# Nanobody edits against filamentous hemagglutinin

The target is filamentous hemagglutinin from Pseudomonadota, possibly a single domain of it.

Target sequence: MNPQGLSEAARAWEKHAGRQDGTFEPLKGNVAQKNAAANKFVNEVLGNPNTIKAELSRGGIEYRLLDGKGIRYNADGSFSGVLDPKRNK

Starting nanobody, numbered sequentially rather than by an antibody scheme: QVQLQESGGGLVMTGGSLRLSCAVSGRTDSIYSVAWFRQAPGKEREFVSGMNWLIDLTYSADSVKDRFTISRDKTKNTVYLQMNSLKPEDTAVYYCAANVGDPGASLSDLDKYNYWGQGTQVTVSS

Computed backbone of the complex, before any changes:
């Protein structure tokens, strides 16, 4: 059951964490602990002076740490998801 | 424990302009987004324009996006709504609201706003 209190950031994190090859571990704890962990990551990404901001052509925006992990927002301001580092060849 | 106080409403002729202000105080470090909503008599409260306060991204309803602009003065914790080319259909009580509960909420999702101002009347006459 999706707890009624999960933030959009925590929900997106949990959906993403099931991916093979992803770098995000499932959140742990109760709803409040999961929300706090997801919000903490969002704040760490946005507060890091080295974070790279990239505007998307459809109006959304990505923020990536130097290691490539990050977050994405949709044009309506909603949280789209967490981002794994981009793959190099 | 966020307080919101709107100001700047009034009577204006069709085609005129107004700037609304929303003074935000209290635990402002907990705010994820601030938005303007409006409600005309007998109608549902509807989204006008909002700003994600973490990233300064803005989003406006289609009916106003080319006429209304939301902005923020970070030093004063004040959000503005610049309203240009006003029409009689814009007549309403305008509310500002703050979301402290969900950093990922759509700016237009009325149910995600925890704190509301008392509203300011905007009346657009022919």
């Amino acid at each position: 059951m999706n707890p009624q209190g999960l933030s959009e950031a925590a929900r997106a994190w949990e959906k993403h964490a099931g991916r093979q090859d992803g770098t995000f571990e499932p959140l742990k704890g109760n709803v409040a602990q999961k929300n706090a962990a997801a919000n903490k990551f969002v704040n760490e990404v946005l507060g890091n002076p080295n974070t790279i901001k990239a505007e998307l052509s459809r109006g959304g925006i990505e923020y990536r740490l130097l290691d490539g992990k990050g977050i994405r927002y949709n044009a309506d301001g909603s949280f789209s998801g967490v981002l794994d580092p981009k793959r190099n060849k | 424990q966020v307080q919101l106080q709107e100001s700047g409403g009034g009577l204006v002729m069709t085609g005129g302009s107004l700037r609304l202000s929303c003074a935000v105080s209290g635990r402002t470090d907990s705010i994820y987004s601030v938005a303007w909503f409006r409600q005309a008599p007998g109608k549902e409260r509807e989204f006008v324009s909002g700003m994600n306060w973490l990233i300064d991204l803005t989003y406006s309803a289609d009916s106003v996006k080319d006429r209304f602009t939301i902005s923020r003065d970070k030093t004063k914790n004040t959000v503005y709504l610049q309203m240009n080319s006003l029409k009689p259909e814009d007549t309403a009580v305008y509310y500002c609201a703050a979301n402290v509960g969900d950093p990922g909420a759509s700016l237009s999702d009325l149910d995600k706003y925890n704190y509301w101002g008392q509203g300011t009347q905007v009346t657009v006459s022919s």

Nothing here is measured in a laboratory: all structures and all effects on binding are computed predictions.

## CDR3 and the edge of CDR2

What happens when three CDR3 residues change together, Asp102 to Asn, Gly104 to Arg and Ala105 to Leu? The variant scores far below its parent, the starting design, and cannot be placed on the target with confidence. In the parent, Asp102 touches the target's Glu8, Ala105 grazes the surface, and Gly104 makes a backbone hydrogen bond with the target's Phe79. Larger side chains may crowd this close approach, though no single edit can be blamed.

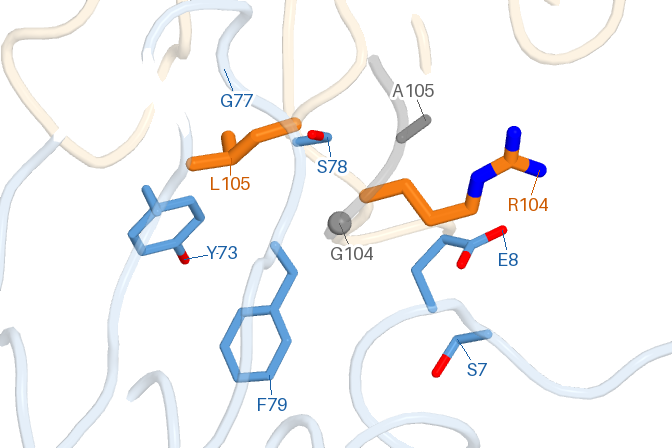
Gly104 to Arg and Ala105 to Leu, laid onto the parent's pose near the target's Glu8, Ser78 and Phe79, with old side chains gray, new ones orange and target residues blue. Each close-up shows one of several predicted models, with close polar atoms joined by dashes; the description keeps to bonds found in a majority of the models.

How does Pro103 to Val fare on its own? It scores level with the parent and is not kept. Proline only brushes the target, whereas valine rests against the target's Ala9 and Asn39 and makes backbone hydrogen bonds with Glu8 and Ala9. These added contacts bring no clear predicted benefit.

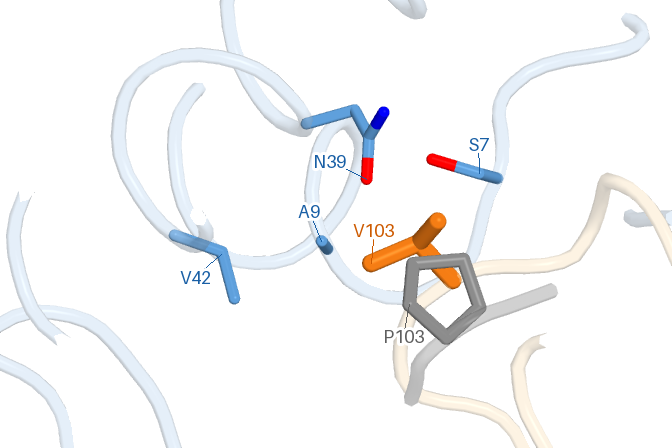
Pro103 to Val, with the target's Ser7, Ala9, Asn39 and Val42.

What about Leu54 to Trp in CDR2, paired with Ser106 to Lys in CDR3? The score is much the same, and the parent stays. Leucine lies against the target's Leu46, which the larger tryptophan hardly reaches. Lysine replaces serine's hydrogen bond to the target's Asp76 with packing against it. Either both edits matter little, or their effects cancel.

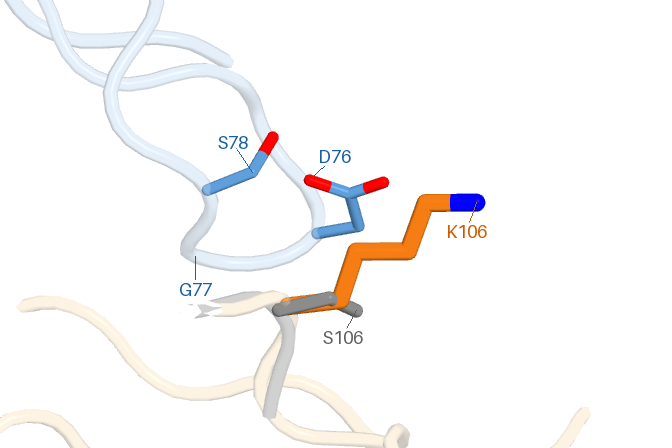
Ser106 to Lys, with the target's Asp76, Gly77 and Ser78.

Does Leu107 to Phe, in CDR3, make a difference? In silico the two designs are about even, so leucine remains. Both residues make a backbone hydrogen bond with the target's Asp76 and lie against Asp76 and Gly77. The position apparently has room for a ring without needing one.

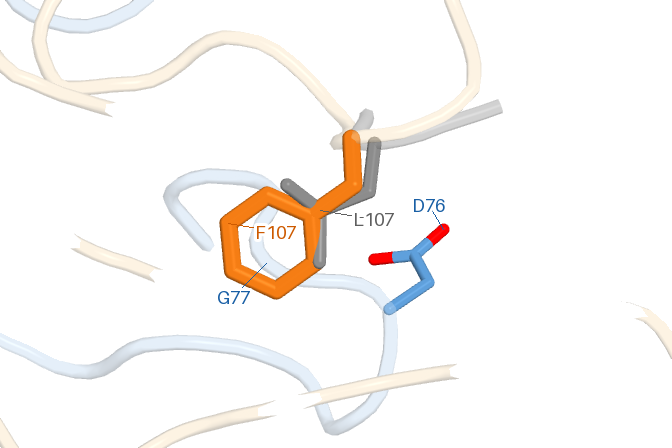
Leu107 to Phe, with the target's Asp76 and Gly77.

## Around the target's Tyr63, Glu8 and Asp76

How does CDR2 respond to Ile55 to His together with Tyr59 to Trp? This variant is inferior by the score. Histidine keeps isoleucine's contacts with the target's Leu46, Tyr63 and Tyr73 and adds a hydrogen bond to Tyr63. Tryptophan touches the target's Ala75 as well as Asp76, but the binder's Ser106 loses its hydrogen bond to Asp76 and Leu107 its packing there. A polar ring may suit the hydrophobic patch poorly, or tryptophan may disturb CDR3.

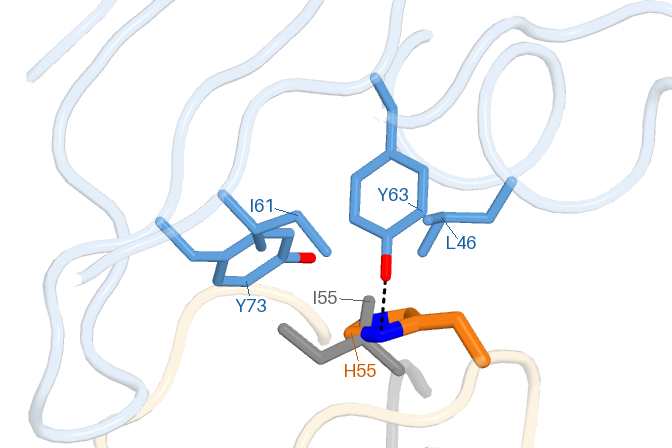
Ile55 to His, with the target's Leu46, Ile61, Tyr63 and Tyr73.

What if Asp102 to Asn is combined with Ser106 to Lys? The pair outperforms the parent in silico, and both edits are carried forward. Asp102 hydrogen-bonds to the backbone of the target's Glu8, but also holds its negative charge near that glutamate. Neutral asparagine makes no lasting contact, while Lys106 rests against the target's acidic Asp76. Relief of charge repulsion is a plausible explanation, although neither edit is tested alone.

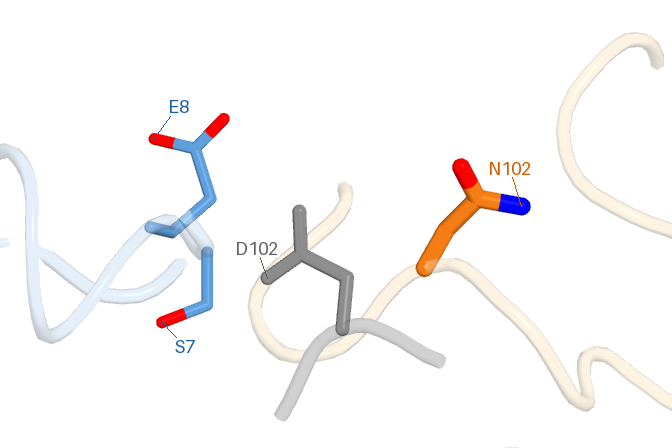
Asp102 to Asn, with the target's Ser7 and Glu8.

From this parent, what comes of Ser30 to Asn, Lys106 to Ser and Asn114 to Asp? The variant ties with it, roughly, and is set aside. Binder positions 30, in CDR1, and 114, in CDR3, have no steady contact before or after. Ser106 recovers its hydrogen bond to the target's Asp76. Lysine therefore seems dispensable here, which hints that Asn102 matters more in the previous pair.

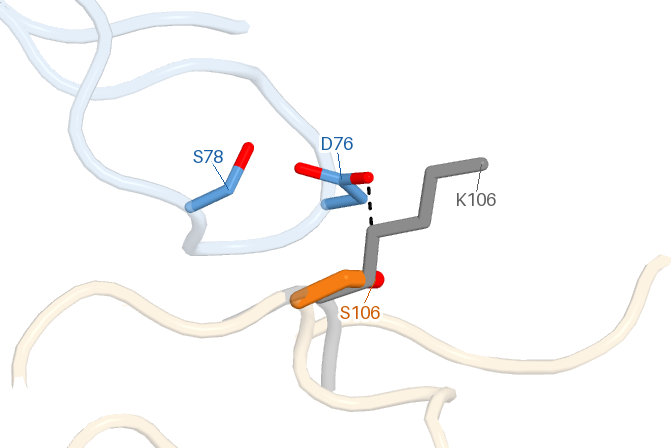
Lys106 to Ser, with the target's Asp76 and Ser78.

Is Leu107 to Ile, a swap between isomers, enough to matter? It is: the variant scores below the parent. The backbone hydrogen bond with the target's Asp76 and the packing against Asp76 and Gly77 persist, so the contacts do not explain the drop. Isoleucine branches right beside the backbone, unlike leucine or phenylalanine, and may restrict the loop's shape.

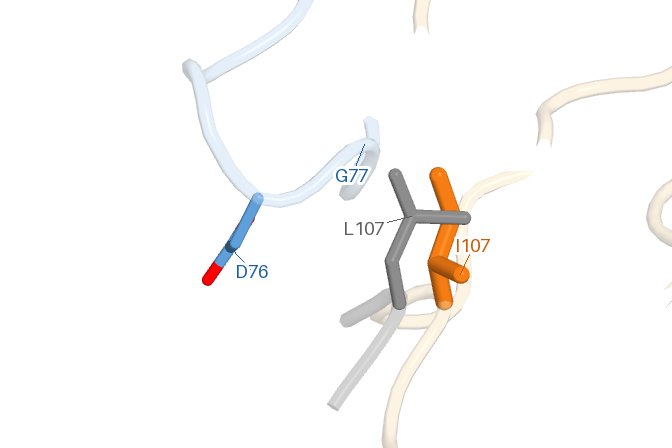
Leu107 to Ile, with the target's Asp76 and Gly77.

And Pro103 to Ser? The score hardly moves, and proline stays. Serine makes a backbone hydrogen bond with the target's Glu8, which proline only skims. The binder's Tyr32 also gains contacts with the target's Tyr73 and Gly77. As with valine, a fuller set of contacts need not mean a higher score.

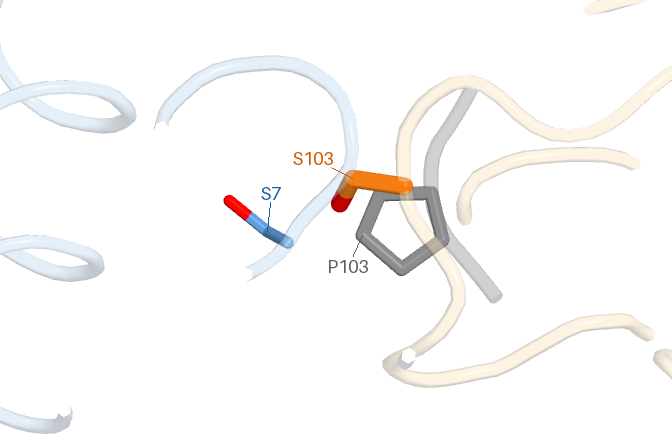
Pro103 to Ser, with the target's Ser7.

How do Leu54 to Asn, Ala105 to Ser and Leu107 to Phe perform together? Their variant is superior by the score and becomes the parent. Position 54 gives up a faint touch on the target's Leu46, Ser105 sits lightly by Glu8, Gly77 and Ser78, and Phe107 keeps leucine's contacts. In CDR1, Tyr32 now leans on the target's Tyr73 and hydrogen-bonds to the backbone of Gly77, though it does that in the previous variant too, without a gain. Polar residues may suit the largely unengaged positions 54 and 105, but credit cannot be assigned.

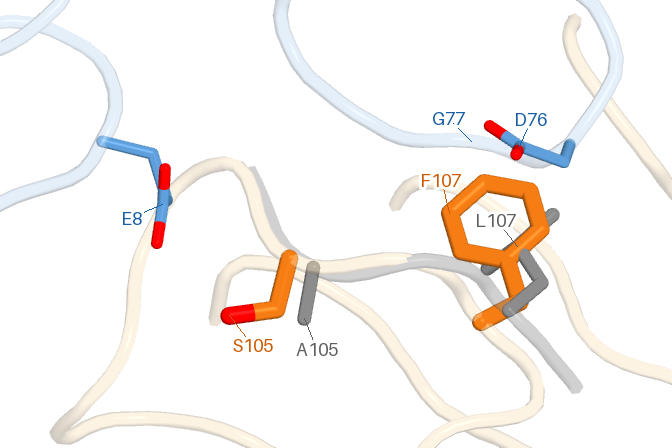
Leu107 to Phe and Ala105 to Ser, with the target's Glu8, Asp76 and Gly77.

## The face around the target's Tyr73 and Gly77

What follows from Tyr32 to Arg with Pro103 to Ala? The variant underperforms badly in silico. Arginine hydrogen-bonds to the target's Asn43, abandoning tyrosine's contacts with Tyr73 and Gly77. Alanine loses the contacts that proline makes in this parent, packing with the target's Ser7 and a backbone hydrogen bond with Glu8. Since position 103 tolerates valine and serine in earlier parents, losing the tyrosine is the likelier cause.

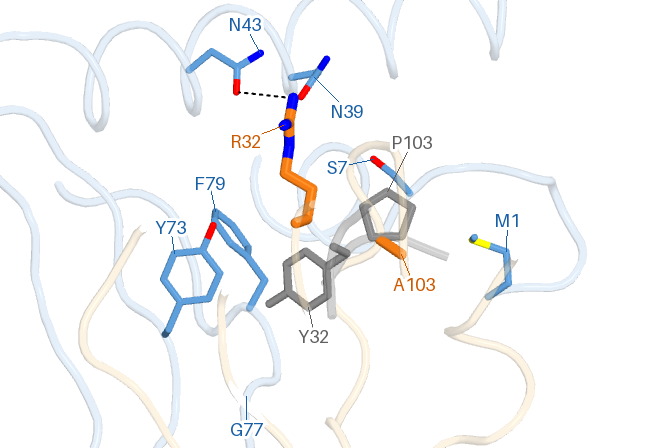
Tyr32 to Arg and Pro103 to Ala, with the target's Ser7, Asn43, Tyr73 and Gly77.

Where do Ile55 to Tyr, Tyr59 to Arg and Gly104 to His take the design? Its score falls far below the parent's, and no reliable binding arrangement emerges. In the parent, Ile55 sits on the target's hydrophobic patch, Tyr59 covers Ala75 and Asp76, and Gly104 pairs with the backbone of Phe79. Any of these sites could be upset by the change in size or polarity.

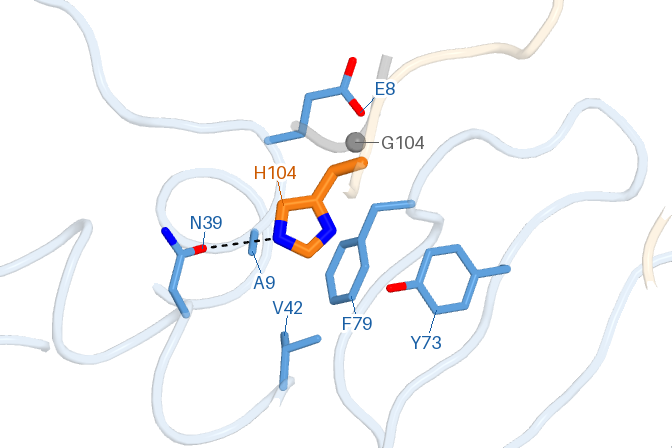
Gly104 to His, with the target's Glu8, Ala9, Asn39, Val42, Tyr73 and Phe79.

What does Phe107 to Gly do, taking the side chain away entirely? The variant is on a par with the parent, which keeps its phenylalanine. Packing against the target's Asp76 and Gly77 disappears, but the backbone hydrogen bond with Asp76 survives. New contacts elsewhere, including a salt bridge from the binder's Asp56 to the target's Lys53, may compensate. Position 107 seems to work mainly through its backbone.

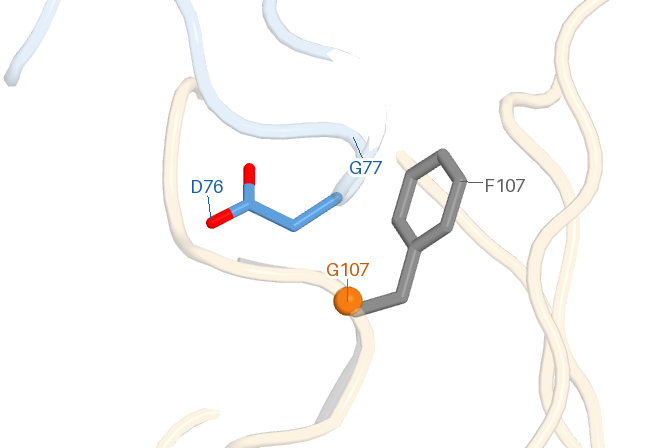
Phe107 to Gly, with the target's Asp76 and Gly77.

Back in CDR2, what is the effect of Leu57 to Thr with Tyr59 to His? By the score this variant is greatly inferior, and its placement on the target is uncertain. The parent's Leu57 nestles against the target's Ile61 and Tyr73, and Tyr59 against Ala75 and Asp76. Both replacements are smaller and less hydrophobic, so they probably cover this surface less well.

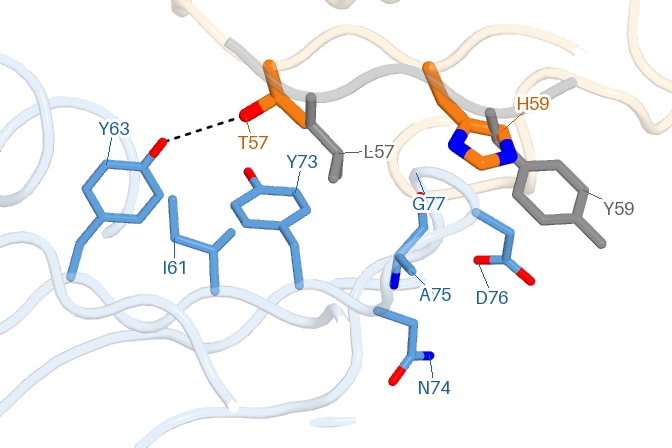
Leu57 to Thr and Tyr59 to His, with the target's Ile61, Tyr73, Ala75 and Asp76.

What do two tyrosines bring, through Asp56 to Tyr and Gly104 to Tyr? The variant scores below the parent. Tyr56 engages the target's Lys53 and Tyr63, which aspartate only grazes. Tyr104 keeps the backbone bond with the target's Phe79, hydrogen-bonds to Asn39 and spreads over Ser7, Glu8, Ala9 and Val42. Meanwhile the binder's Tyr32 loses its hold on Tyr73 and Gly77, suggesting that the added bulk displaces an existing contact.

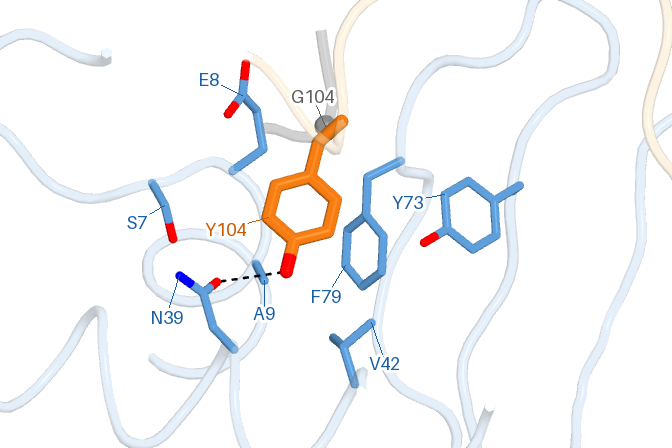
Gly104 to Tyr, with the target's Ser7, Glu8, Ala9, Asn39, Val42 and Phe79.

How much does Ile55 to Met change, with one hydrophobic residue replacing another? A great deal: it scores far below the parent. Methionine touches the same target residues, Leu46, Tyr63 and Tyr73, so the contacts alone offer no explanation. Isoleucine's compact, branched shape may fit the patch better than a flexible chain. That reading also fits the poor scores of the variants carrying histidine or tyrosine here.

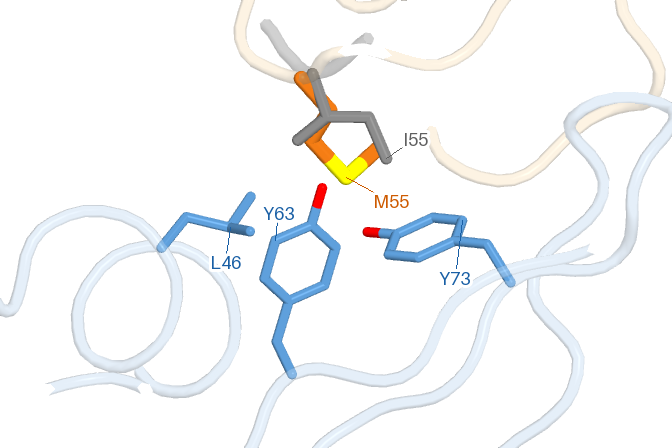
Ile55 to Met, with the target's Leu46, Tyr63 and Tyr73.

## Beside the target's Ser78

What does an extra methyl group do, in Ser105 to Thr? It outperforms the parent in silico, and threonine is carried forward. Both residues only brush the target's Glu8, Gly77 and Ser78, leaving the gain unexplained by contacts. Threonine's branch might steady CDR3 while preserving the hydroxyl group.

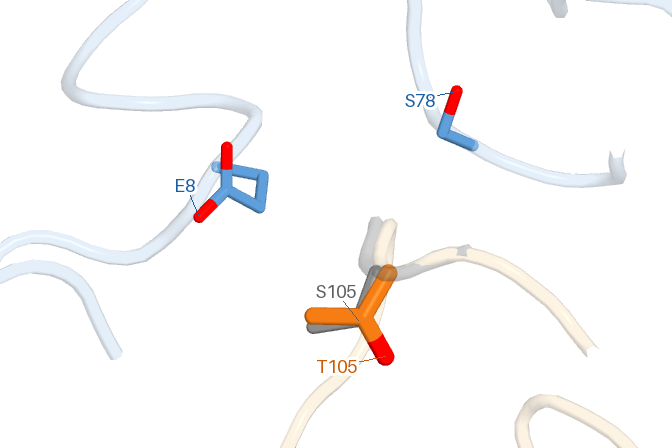
Ser105 to Thr, with the target's Glu8 and Ser78.

How do Asn54 to Asp, Thr105 to Ala and Lys106 to Ser compare with that parent? Together they underperform in silico and are dropped. Position 54 still has no steady contact, position 105 keeps its light touch, and Ser106 swaps packing for a hydrogen bond to the target's Asp76. Losing threonine may contribute, as may the binder's more negative charge, but the effects cannot be separated.

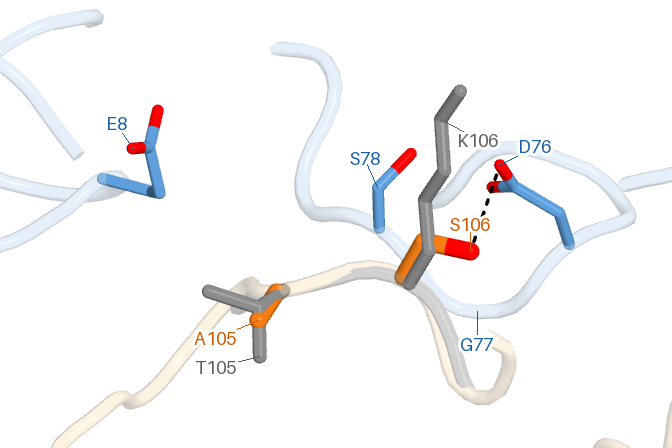
Lys106 to Ser and Thr105 to Ala, with the target's Glu8, Asp76, Gly77 and Ser78.

## What the target asks of a binder

The best design overall carries Leu54 to Asn, Asp102 to Asn, Ala105 to Thr, Ser106 to Lys and Leu107 to Phe. It scores far above the starting design, with a confidently predicted interface.

Its sequence: QVQLQESGGGLVMTGGSLRLSCAVSGRTDSIYSVAWFRQAPGKEREFVSGMNWNIDLTYSADSVKDRFTISRDKTKNTVYLQMNSLKPEDTAVYYCAANVGNPGTKFSDLDKYNYWGQGTQVTVSS

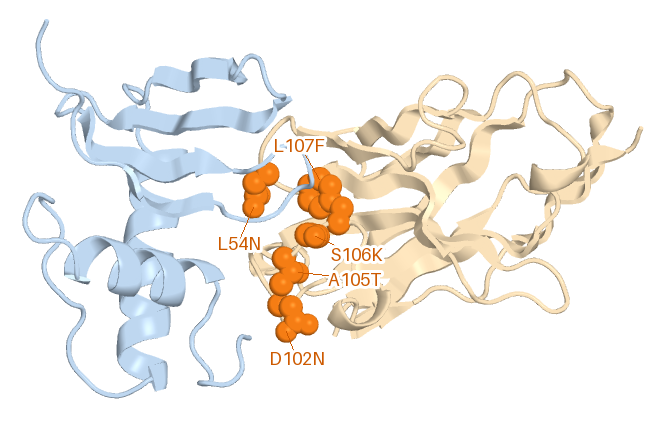
The whole final complex, with the target pale blue, the binder pale orange and side chains that differ from the start as orange spheres.

The predictions favor hydrophobic cover from CDR2, with Ile55 on the target's Leu46, Tyr63 and Tyr73, and Leu57 on Ile61 and Tyr73. They also favor keeping Tyr59 against the target's Ala75 and Asp76, and Tyr32 against Tyr73 and Gly77. Of these binder positions, only 55 is tested alone, and even methionine is a poor substitute there.

In CDR3, the modelled interface relies on backbone hydrogen bonds, from Gly104 to the target's Phe79 and from position 107 to Asp76. Position 107 accepts leucine, phenylalanine or glycine, and 103 accepts proline, valine or serine. Threonine is preferred over serine at 105. The best design also has neutral Asn102 near the target's Glu8, Lys106 beside Asp76 and polar Asn54 at the margin, although their individual contributions remain uncertain.

The predictions argue against isoleucine at 107 and, more tentatively, against bulk at 104 or an acidic side chain facing the target's Glu8. They favor preserving the fit of the central residues and making modest changes around them, since extra contacts alone do not reliably raise the score.